Recognition of an archaeal tRNA methyltransferase by a helical minibinder

The target was tRNA (pseudouridine(54)-N(1))-methyltransferase from the DPANN group, possibly a single domain of it: MRTFILFSRATTDANFDIDNLYETGRLDLVARCCLNVLWISEHIRDNTQFIVSLNGGPKPPVAIRFDGSKLGDIFPSEKGIAFVIKKALKAVRDESWISCHQGVSVSRKSFQELIKEASNIYVLDSKGENISKLNIKDGTFVLGDQVGINAKELAFALRKGKKLSLGPKNYLASFAVAVVNWVLDQK

The starting binder had 67 residues: SLRERNRAAERILKESGGSDDPEVIEMRQQIADLQRDFPGDPIVKSIISLQRYNLAEYLEAVEKRRQ

Structure prediction before any mutation:
């Protein structure tokens, strides 16, 4: 099982403009990460899940979980993912997981609650141990948005996990998840 | 169809060369780096195809914002 957790400052307002995802605190980046985590060619990765922790206003936090083993009825585009995010934001109630779409669930769990429940945690960081020198087959891969994970949340994640490097380059978040998938696919 | 989606994306990328948006520049560079570093890898080819689609969608959003 591969799990990807993205810390995001994107909006928790269900009424965001689907035609302007950049201005939502970067739901375009969230959608690109989701695509790159879950799709390869024309197939969905059935042993992979993507979780985004949304921390923008008005009502943070919101966690949305896309389960590759159950996912369906989503056109693989940024807008396709964004429609499902909008459904999730309309459906969220409390800290229990509520199904909002085929293979998609939503809750008010915080980033720290997501980390507490995860196992085998790797935080993507250039100062970590290089992924090419490790025999990693599965795990929970944690990354930040365009600004990064804030210091408090990062410190919490590092108490539970280890730093993992993808080499000397600083990849955009959506490319970072693709690189992780590629390395793990070699094993 | 995904095939039609991918063809539309390639047309956009062909027509939109020369964008000065910093994220577009970085996305193009990272795609080029993957192509150079792992030529002929079938998994990397699938990843690059998806990244080119992502780039095309982002380019359309950038152009829309400038209008």
């Amino acid at each position: 099982m591969r799990t990807f957790i993205l810390f995001s400052r994107a909006t928790t307002d269900a009424n965001f403009d689907i035609d302007n995802l950049y201005e939502t605190g970067r739901l375009d980046l969230v959608a690109r990460c989701c695509l790159n985590v879950l799709w390869i060619s024309e197939h969905i990765r059935d042993n992979t899940q993507f979780i985004v922790s949304l921390n923008g206003g008005p009502k943070p936090p919101v966690a949305i979980r896309f389960d590759g083993s159950k996912l369906g009825d989503i056109f693989p585009s940024e807008k396709g993912i964004a429609f499902v995010i909008k459904k999730a934001l309309k459906a969220v109630r409390d800290e229990s997981w509520i199904s909002c779409h085929q293979g998609v669930s939503v809750s008010r769990k915080s980033f720290q609650e997501l980390i507490k429940e995860a196992s085998n945690i790797y935080v993507l960081d250039s100062k970590g141990e290089n992924i090419s020198k490790l025999n990693i087959k599965d795990g929970t891969f944690v990354l930040g948005d365009q600004v990064g994970i804030n210091a408090k949340e990062l410190a919490f994640a590092l108490r539970k996990g280890k730093k993992l490097s993808l080499g000397p380059k600083n990849y955009l978040a959506s490319f970072a998840v693709a690189v992780v998938n590629w390395v793990l696919d070699q094993k | 169809s995904l095939r039609e989606r991918n063809r539309a994306a390639e047309r956009i990328l062909k027509e939109s060369g020369g964008s000065d948006d910093p994220e577009v520049i970085e996305m193009r560079q990272q795609i080029a780096d993957l192509q150079r570093d792992f030529p002929g890898d079938p998994i990397v080819k699938s990843i690059i195809s998806l990244q080119r689609y992502n780039l095309a969608e982002y380019l359309e959003a950038v152009e829309k914002r400038r209008q």

Nothing here rests on measurement; every structure and every effect on binding was predicted.

The site combined an aromatic surface, formed by target Y171, F175 and W182, with polar residues such as N36 and S41 and the positive charges of R26, R32 and K169. The binder met it mainly through helices 2 and 3 and the loop between them, while helix 1 reached target F75 and P76. Each variant was made from the best binder so far, called the current lead, and compared with it.

Q51M left the design about as good a binder in the prediction. On helix 3, glutamine had hydrogen-bonded to target N36 and rested against F175. Methionine kept only the contact with the ring, where its greater hydrophobicity may have offset the missing bond. The starting design remained the current lead.

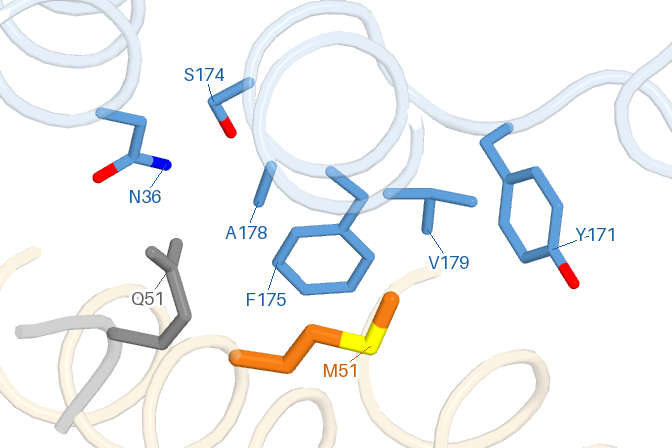
Q51M near target N36 and F175, with the old side chain in gray, the new one in orange and target residues in blue. These views use one predicted model apiece and draw its polar contacts as dashes; the text goes by what most predictions agree on, which may be fewer bonds.

L50V+E57F hurt predicted binding. On helix 3, L50 had touched target N36, and E57 had bonded to the backbone of target E78. The variant could not be placed reliably on the target. Shorter reach at 50 or the loss of a polar group at 57 could have been responsible, and neither mutation was kept.

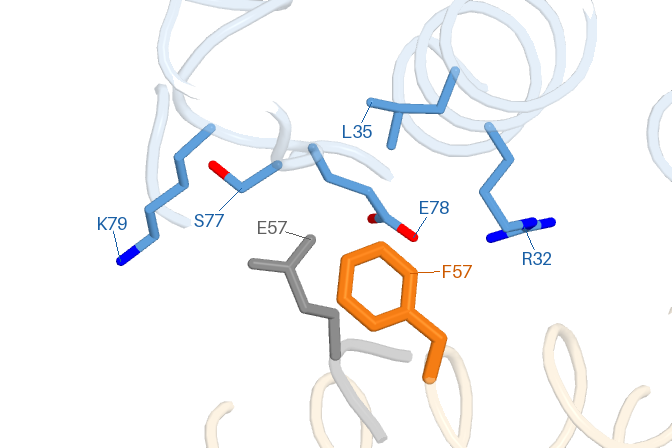
E57F beside target S77, E78 and K79.

F38N pushed computed binding sharply upward, giving a new current lead. This loop position lay against target W182 before and after, so the contact evidently did not require a second aromatic ring. Elsewhere, binder M27 gained a contact with target R32 and binder L50 with target L35, while a bond to the backbone of target E78 passed from binder E57 to Y53. Asparagine, which readily adopts turn conformations, may have let the helices settle better.

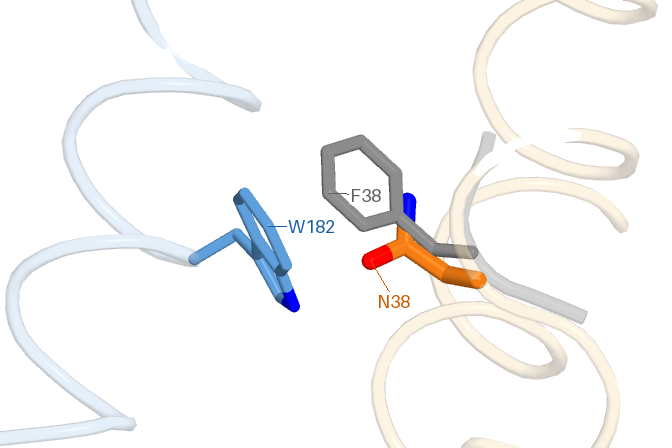
F38N next to target W182.

With Q51W present, the binder's modelled hold loosened greatly, and the mutation was dropped. Tryptophan touched target Y171, F175, A178 and V179 but gave up the hydrogen bond to N36. Binder S46 also lost its bond to target S41. The bulky ring probably gained its contacts at the expense of the surrounding fit.

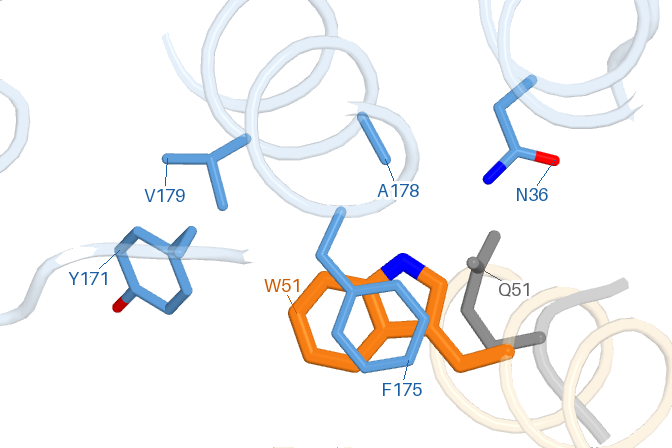
Q51W among target N36, Y171, F175, A178 and V179.

E23R+I47T left a far weaker predicted binder, with no dependable bound arrangement, and was discarded. Binder E23 on helix 2 had formed salt bridges with target R26 and R32, and binder I47 on helix 3 had leaned on target W182. Arginine would face like charges and threonine would offer less nonpolar surface, but their effects were not separated.

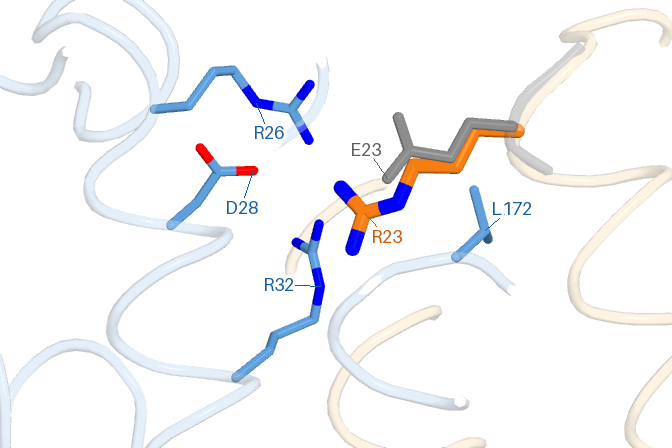
E23R, superimposed on the earlier design's pose, near target R26, D28 and R32.

Q30Y badly hurt computed binding and was set aside. The glutamine on helix 2 had fitted against target Y171 and F175. Although aromatic neighbors might seem to invite another ring, the variant found no convincing position, suggesting that rigid tyrosine could not fit where a slender, flexible amide had.

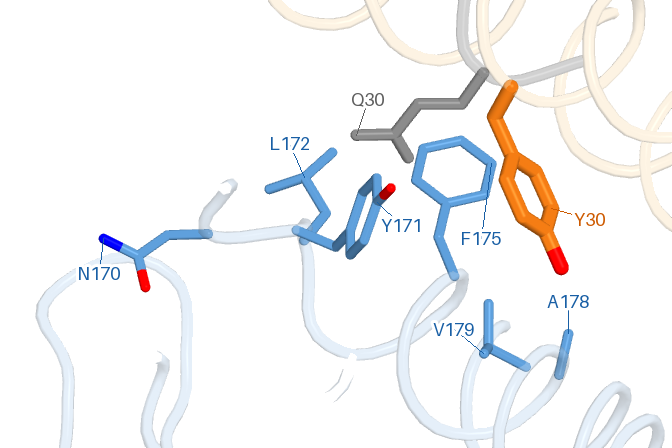
Q30Y beside target Y171, L172 and F175.

S46L drove predicted binding steeply downward, so serine stayed. Its hydroxyl, on helix 3, had hydrogen-bonded to target S41. Leucine removed that group and added bulk, either of which could explain why the complex was no longer modelled with confidence.

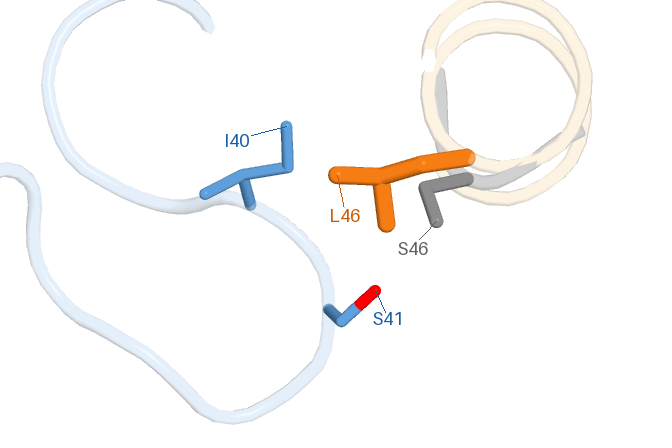
S46L, overlaid on the earlier design's pose, beside target I40 and S41.

With Q51N in place, the predicted hold tightened, and this variant became the current lead, carrying F38N with it. Asparagine retained both the bond to target N36 and the contact with F175. Binder D41 gained a hydrogen bond to target W182, and binder Q30 and I43 picked up contacts with target L172 and D185, respectively. An amide shorter by one carbon may have allowed closer seating while preserving the bond that methionine and tryptophan had lost.

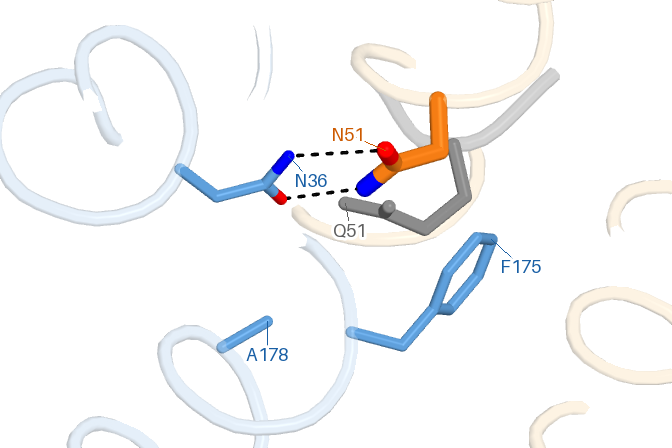
Q51N with target N36, F175 and A178.

R5Y made the design a much weaker binder in the model and was not adopted. Arginine on helix 1 had only grazed target P76 in the current lead, whereas tyrosine lay against target F75. These contacts did not explain the decline.

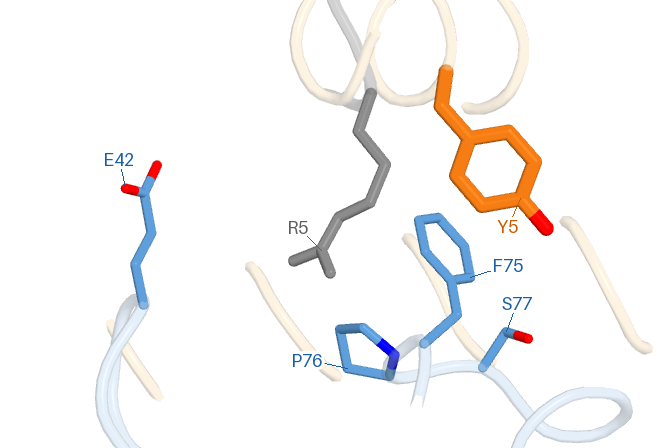
R5Y near target E42, F75 and P76.

N51Q+N54Q did great harm to predicted binding, and both asparagines were retained. On helix 3, N51 had bonded to target N36 and N54 had rested on target R32; with both lengthened, the binder's placement became uncertain. Undoing Q51N probably contributed, but earlier designs had docked with Q51, which cast suspicion on N54Q or the combination as well.

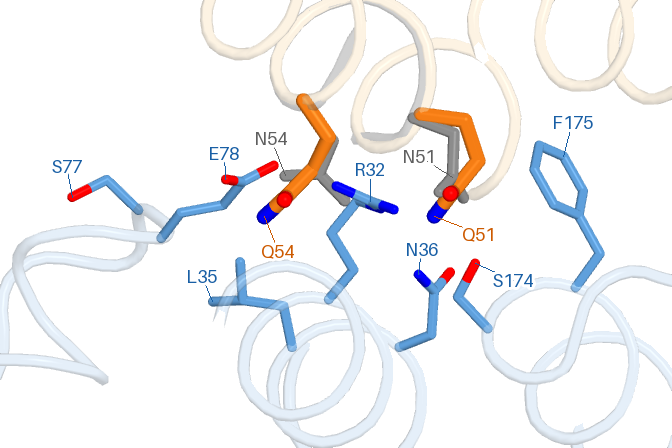
N51Q+N54Q, laid onto the earlier design's pose, near target R32, N36 and F175.

D41S pushed modelled binding downward and was rejected. The loop aspartate had accepted a hydrogen bond from target W182, which serine scarcely reached. Contacts from binder M27, L34 and I47 to target R32, F175 and A178, respectively, also disappeared, suggesting that this bond helped steady both adjoining helices.

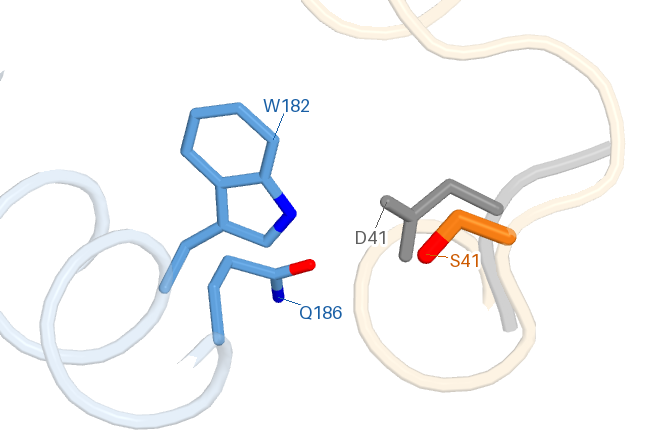
D41S beside target W182 and Q186.

Once N38F was introduced, the computed hold loosened severely. Asparagine had lain against target W182, and restoring phenylalanine yielded no trustworthy complex. The reversal agreed with the earlier preference for asparagine in this loop, and N38 stayed.

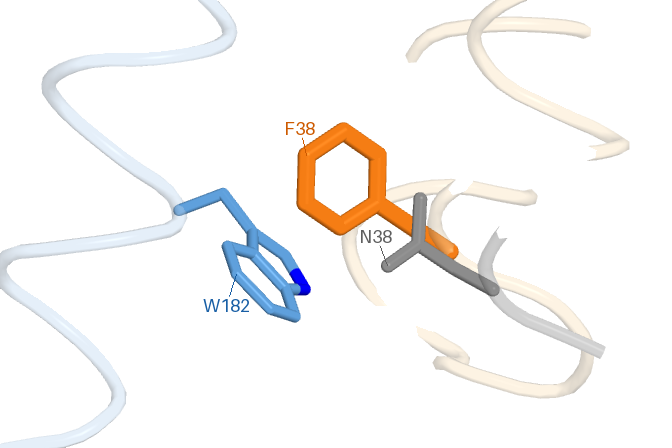
N38F next to target W182.

I31V+E57L left a much poorer predicted binder that could not be positioned with assurance, and it went no further. Binder I31 on helix 2 had touched target F175. Binder E57 had bonded to the backbone of target E78 and K79, despite the nearby negative charge of E78. Leucine's side chain could not make those bonds, though trimming I31 might also have mattered.

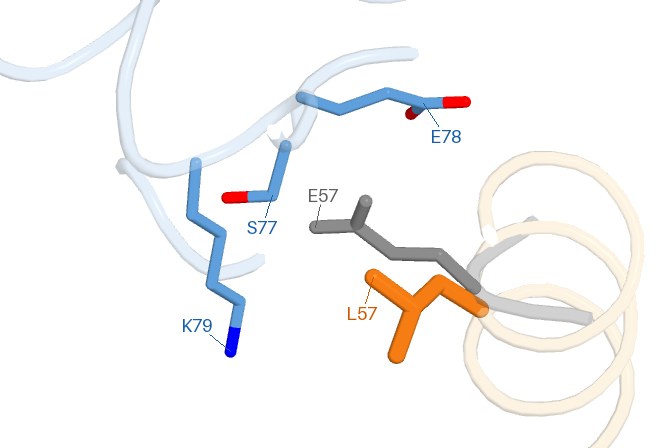
E57L, superimposed on the earlier design's pose, beside target S77, E78 and K79.

D33E hurt binding in the prediction and was not kept. Aspartate on helix 2 had formed a salt bridge with target K169, whereas glutamate made only glancing contact. Since the charge was unchanged, the pairing seemed to depend on side-chain length.

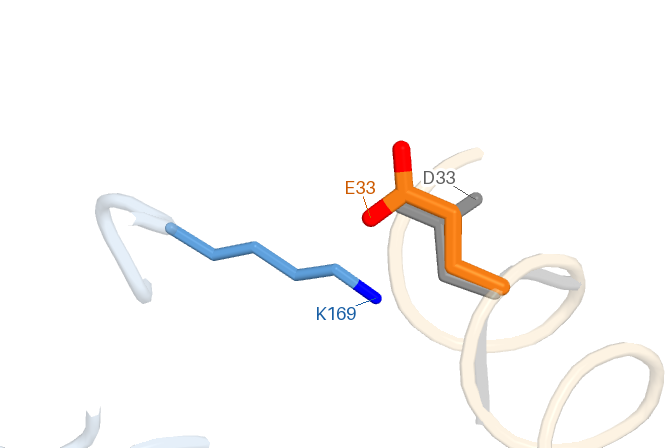
D33E near target K169.

N54L+Y58F moved predicted binding upward, and both mutations entered the current lead. These helix 3 positions kept their partners, 54 against target R32 and 58 against target Y22, although binder M27 and E57 lost some contacts. Leucine may have suited the hydrocarbon stretch of the arginine, while phenylalanine preserved ring packing without a hydroxyl. Neither was tested alone, so the credit belonged to the pair.

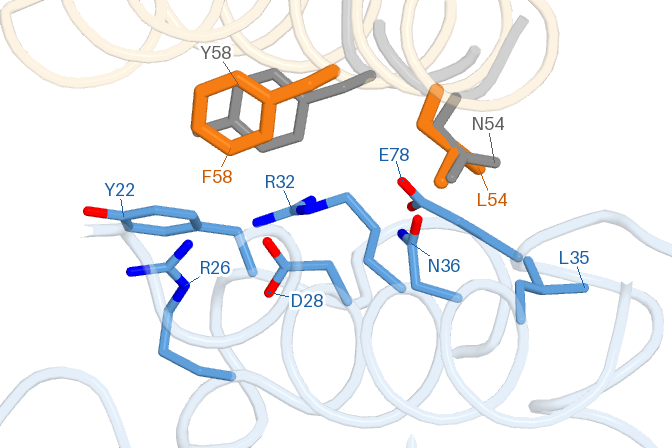
N54L+Y58F with target Y22, R32 and neighboring residues.

With L34F+L50F present, the expected hold slackened, and the leucines were retained. On helix 2, F34 reached target W182 as well as F175; on helix 3, F50 kept target L35 but exchanged N36 for W39. Meanwhile binder L2, M27 and Q30 lost contact with target P76, F175 and L172, respectively. The larger rings may have displaced other parts of the interface.

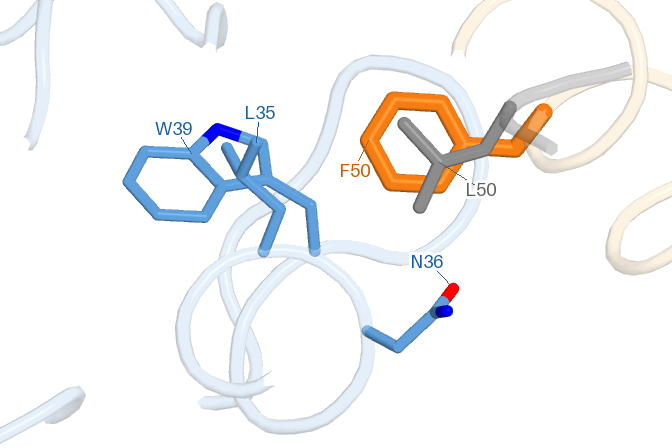
L50F among target L35, N36 and W39.

V44A left a roughly equal binder by computation, so the current lead stood. Valine on helix 3 had rested on target W182, which alanine hardly met. Binder I47 shifted its contact from target A178 to W182, perhaps making up the difference.

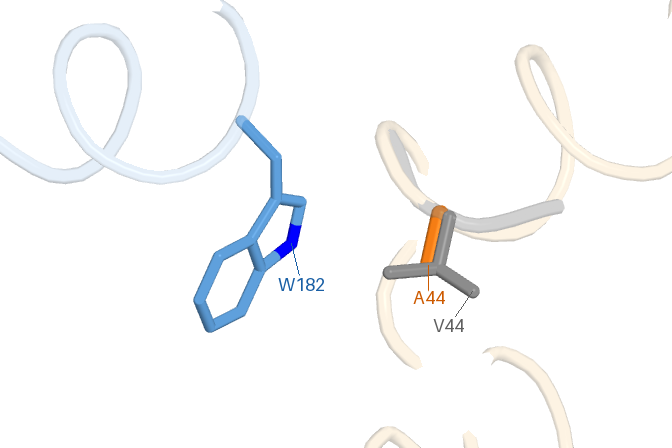
V44A beside target W182.

R5Y+D37E made no appreciable difference to predicted binding and was not carried forward. Tyrosine kept the contact with target F75 but lost arginine's bond to the backbone of target P76. On helix 2, either acid at 37 formed a salt bridge with target K169. R5Y alone had been very costly, but the current lead had changed since then, so a rescue by D37E could not be assumed.

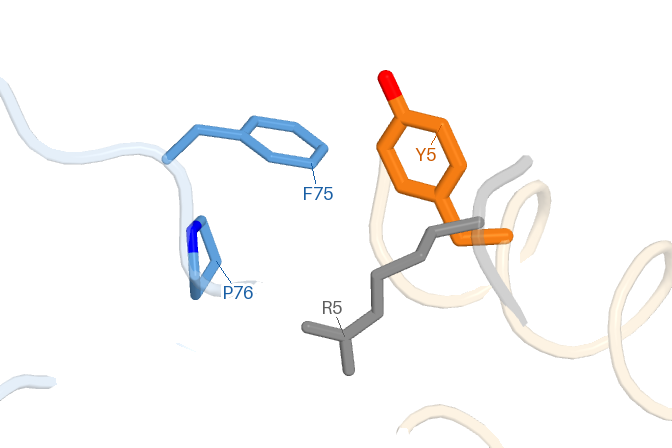
R5Y with target F75 and P76.

The best design overall carried F38N+Q51N+N54L+Y58F. It had a confidently modelled interface and was predicted to bind far better than the starting design.

Its sequence was: SLRERNRAAERILKESGGSDDPEVIEMRQQIADLQRDNPGDPIVKSIISLNRYLLAEFLEAVEKRRQ

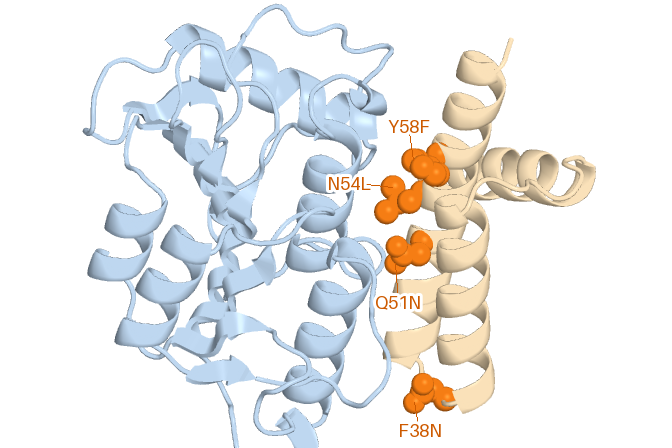
The final complex, with the target in pale blue, the binder in pale orange and side chains that differ from the start as orange spheres.

The predictions favored a binder that covered the target's nonpolar surfaces with side chains of moderate size. Binder M27, I31 and L34 met target F175, binder L50 met target L35, and binder I43 and V44 met target W182, with alanine tolerated at 44. Binder L54 and F58 were favored as a pair against target R32 and Y22.

Around that packing, the predictions favored polar groups of particular lengths. The clearest were binder N38 in the loop beside target W182 and binder N51 bonded to target N36. Single mutations also supported glutamine at 30 by target Y171, aspartate at 33 for target K169, aspartate at 41 for target W182 and serine at 46 for target S41. Glutamates at 23, facing the target's arginines, and at 57, facing its E78 backbone, appeared worth keeping, though the evidence came only from paired mutations. The changes to avoid, as modelled, were large rings at binder 30, 38 or 51, or at 34 and 50 together, and the loss of the short hydrogen-bonding groups at 41 and 46; tyrosine at 5 was at best neutral.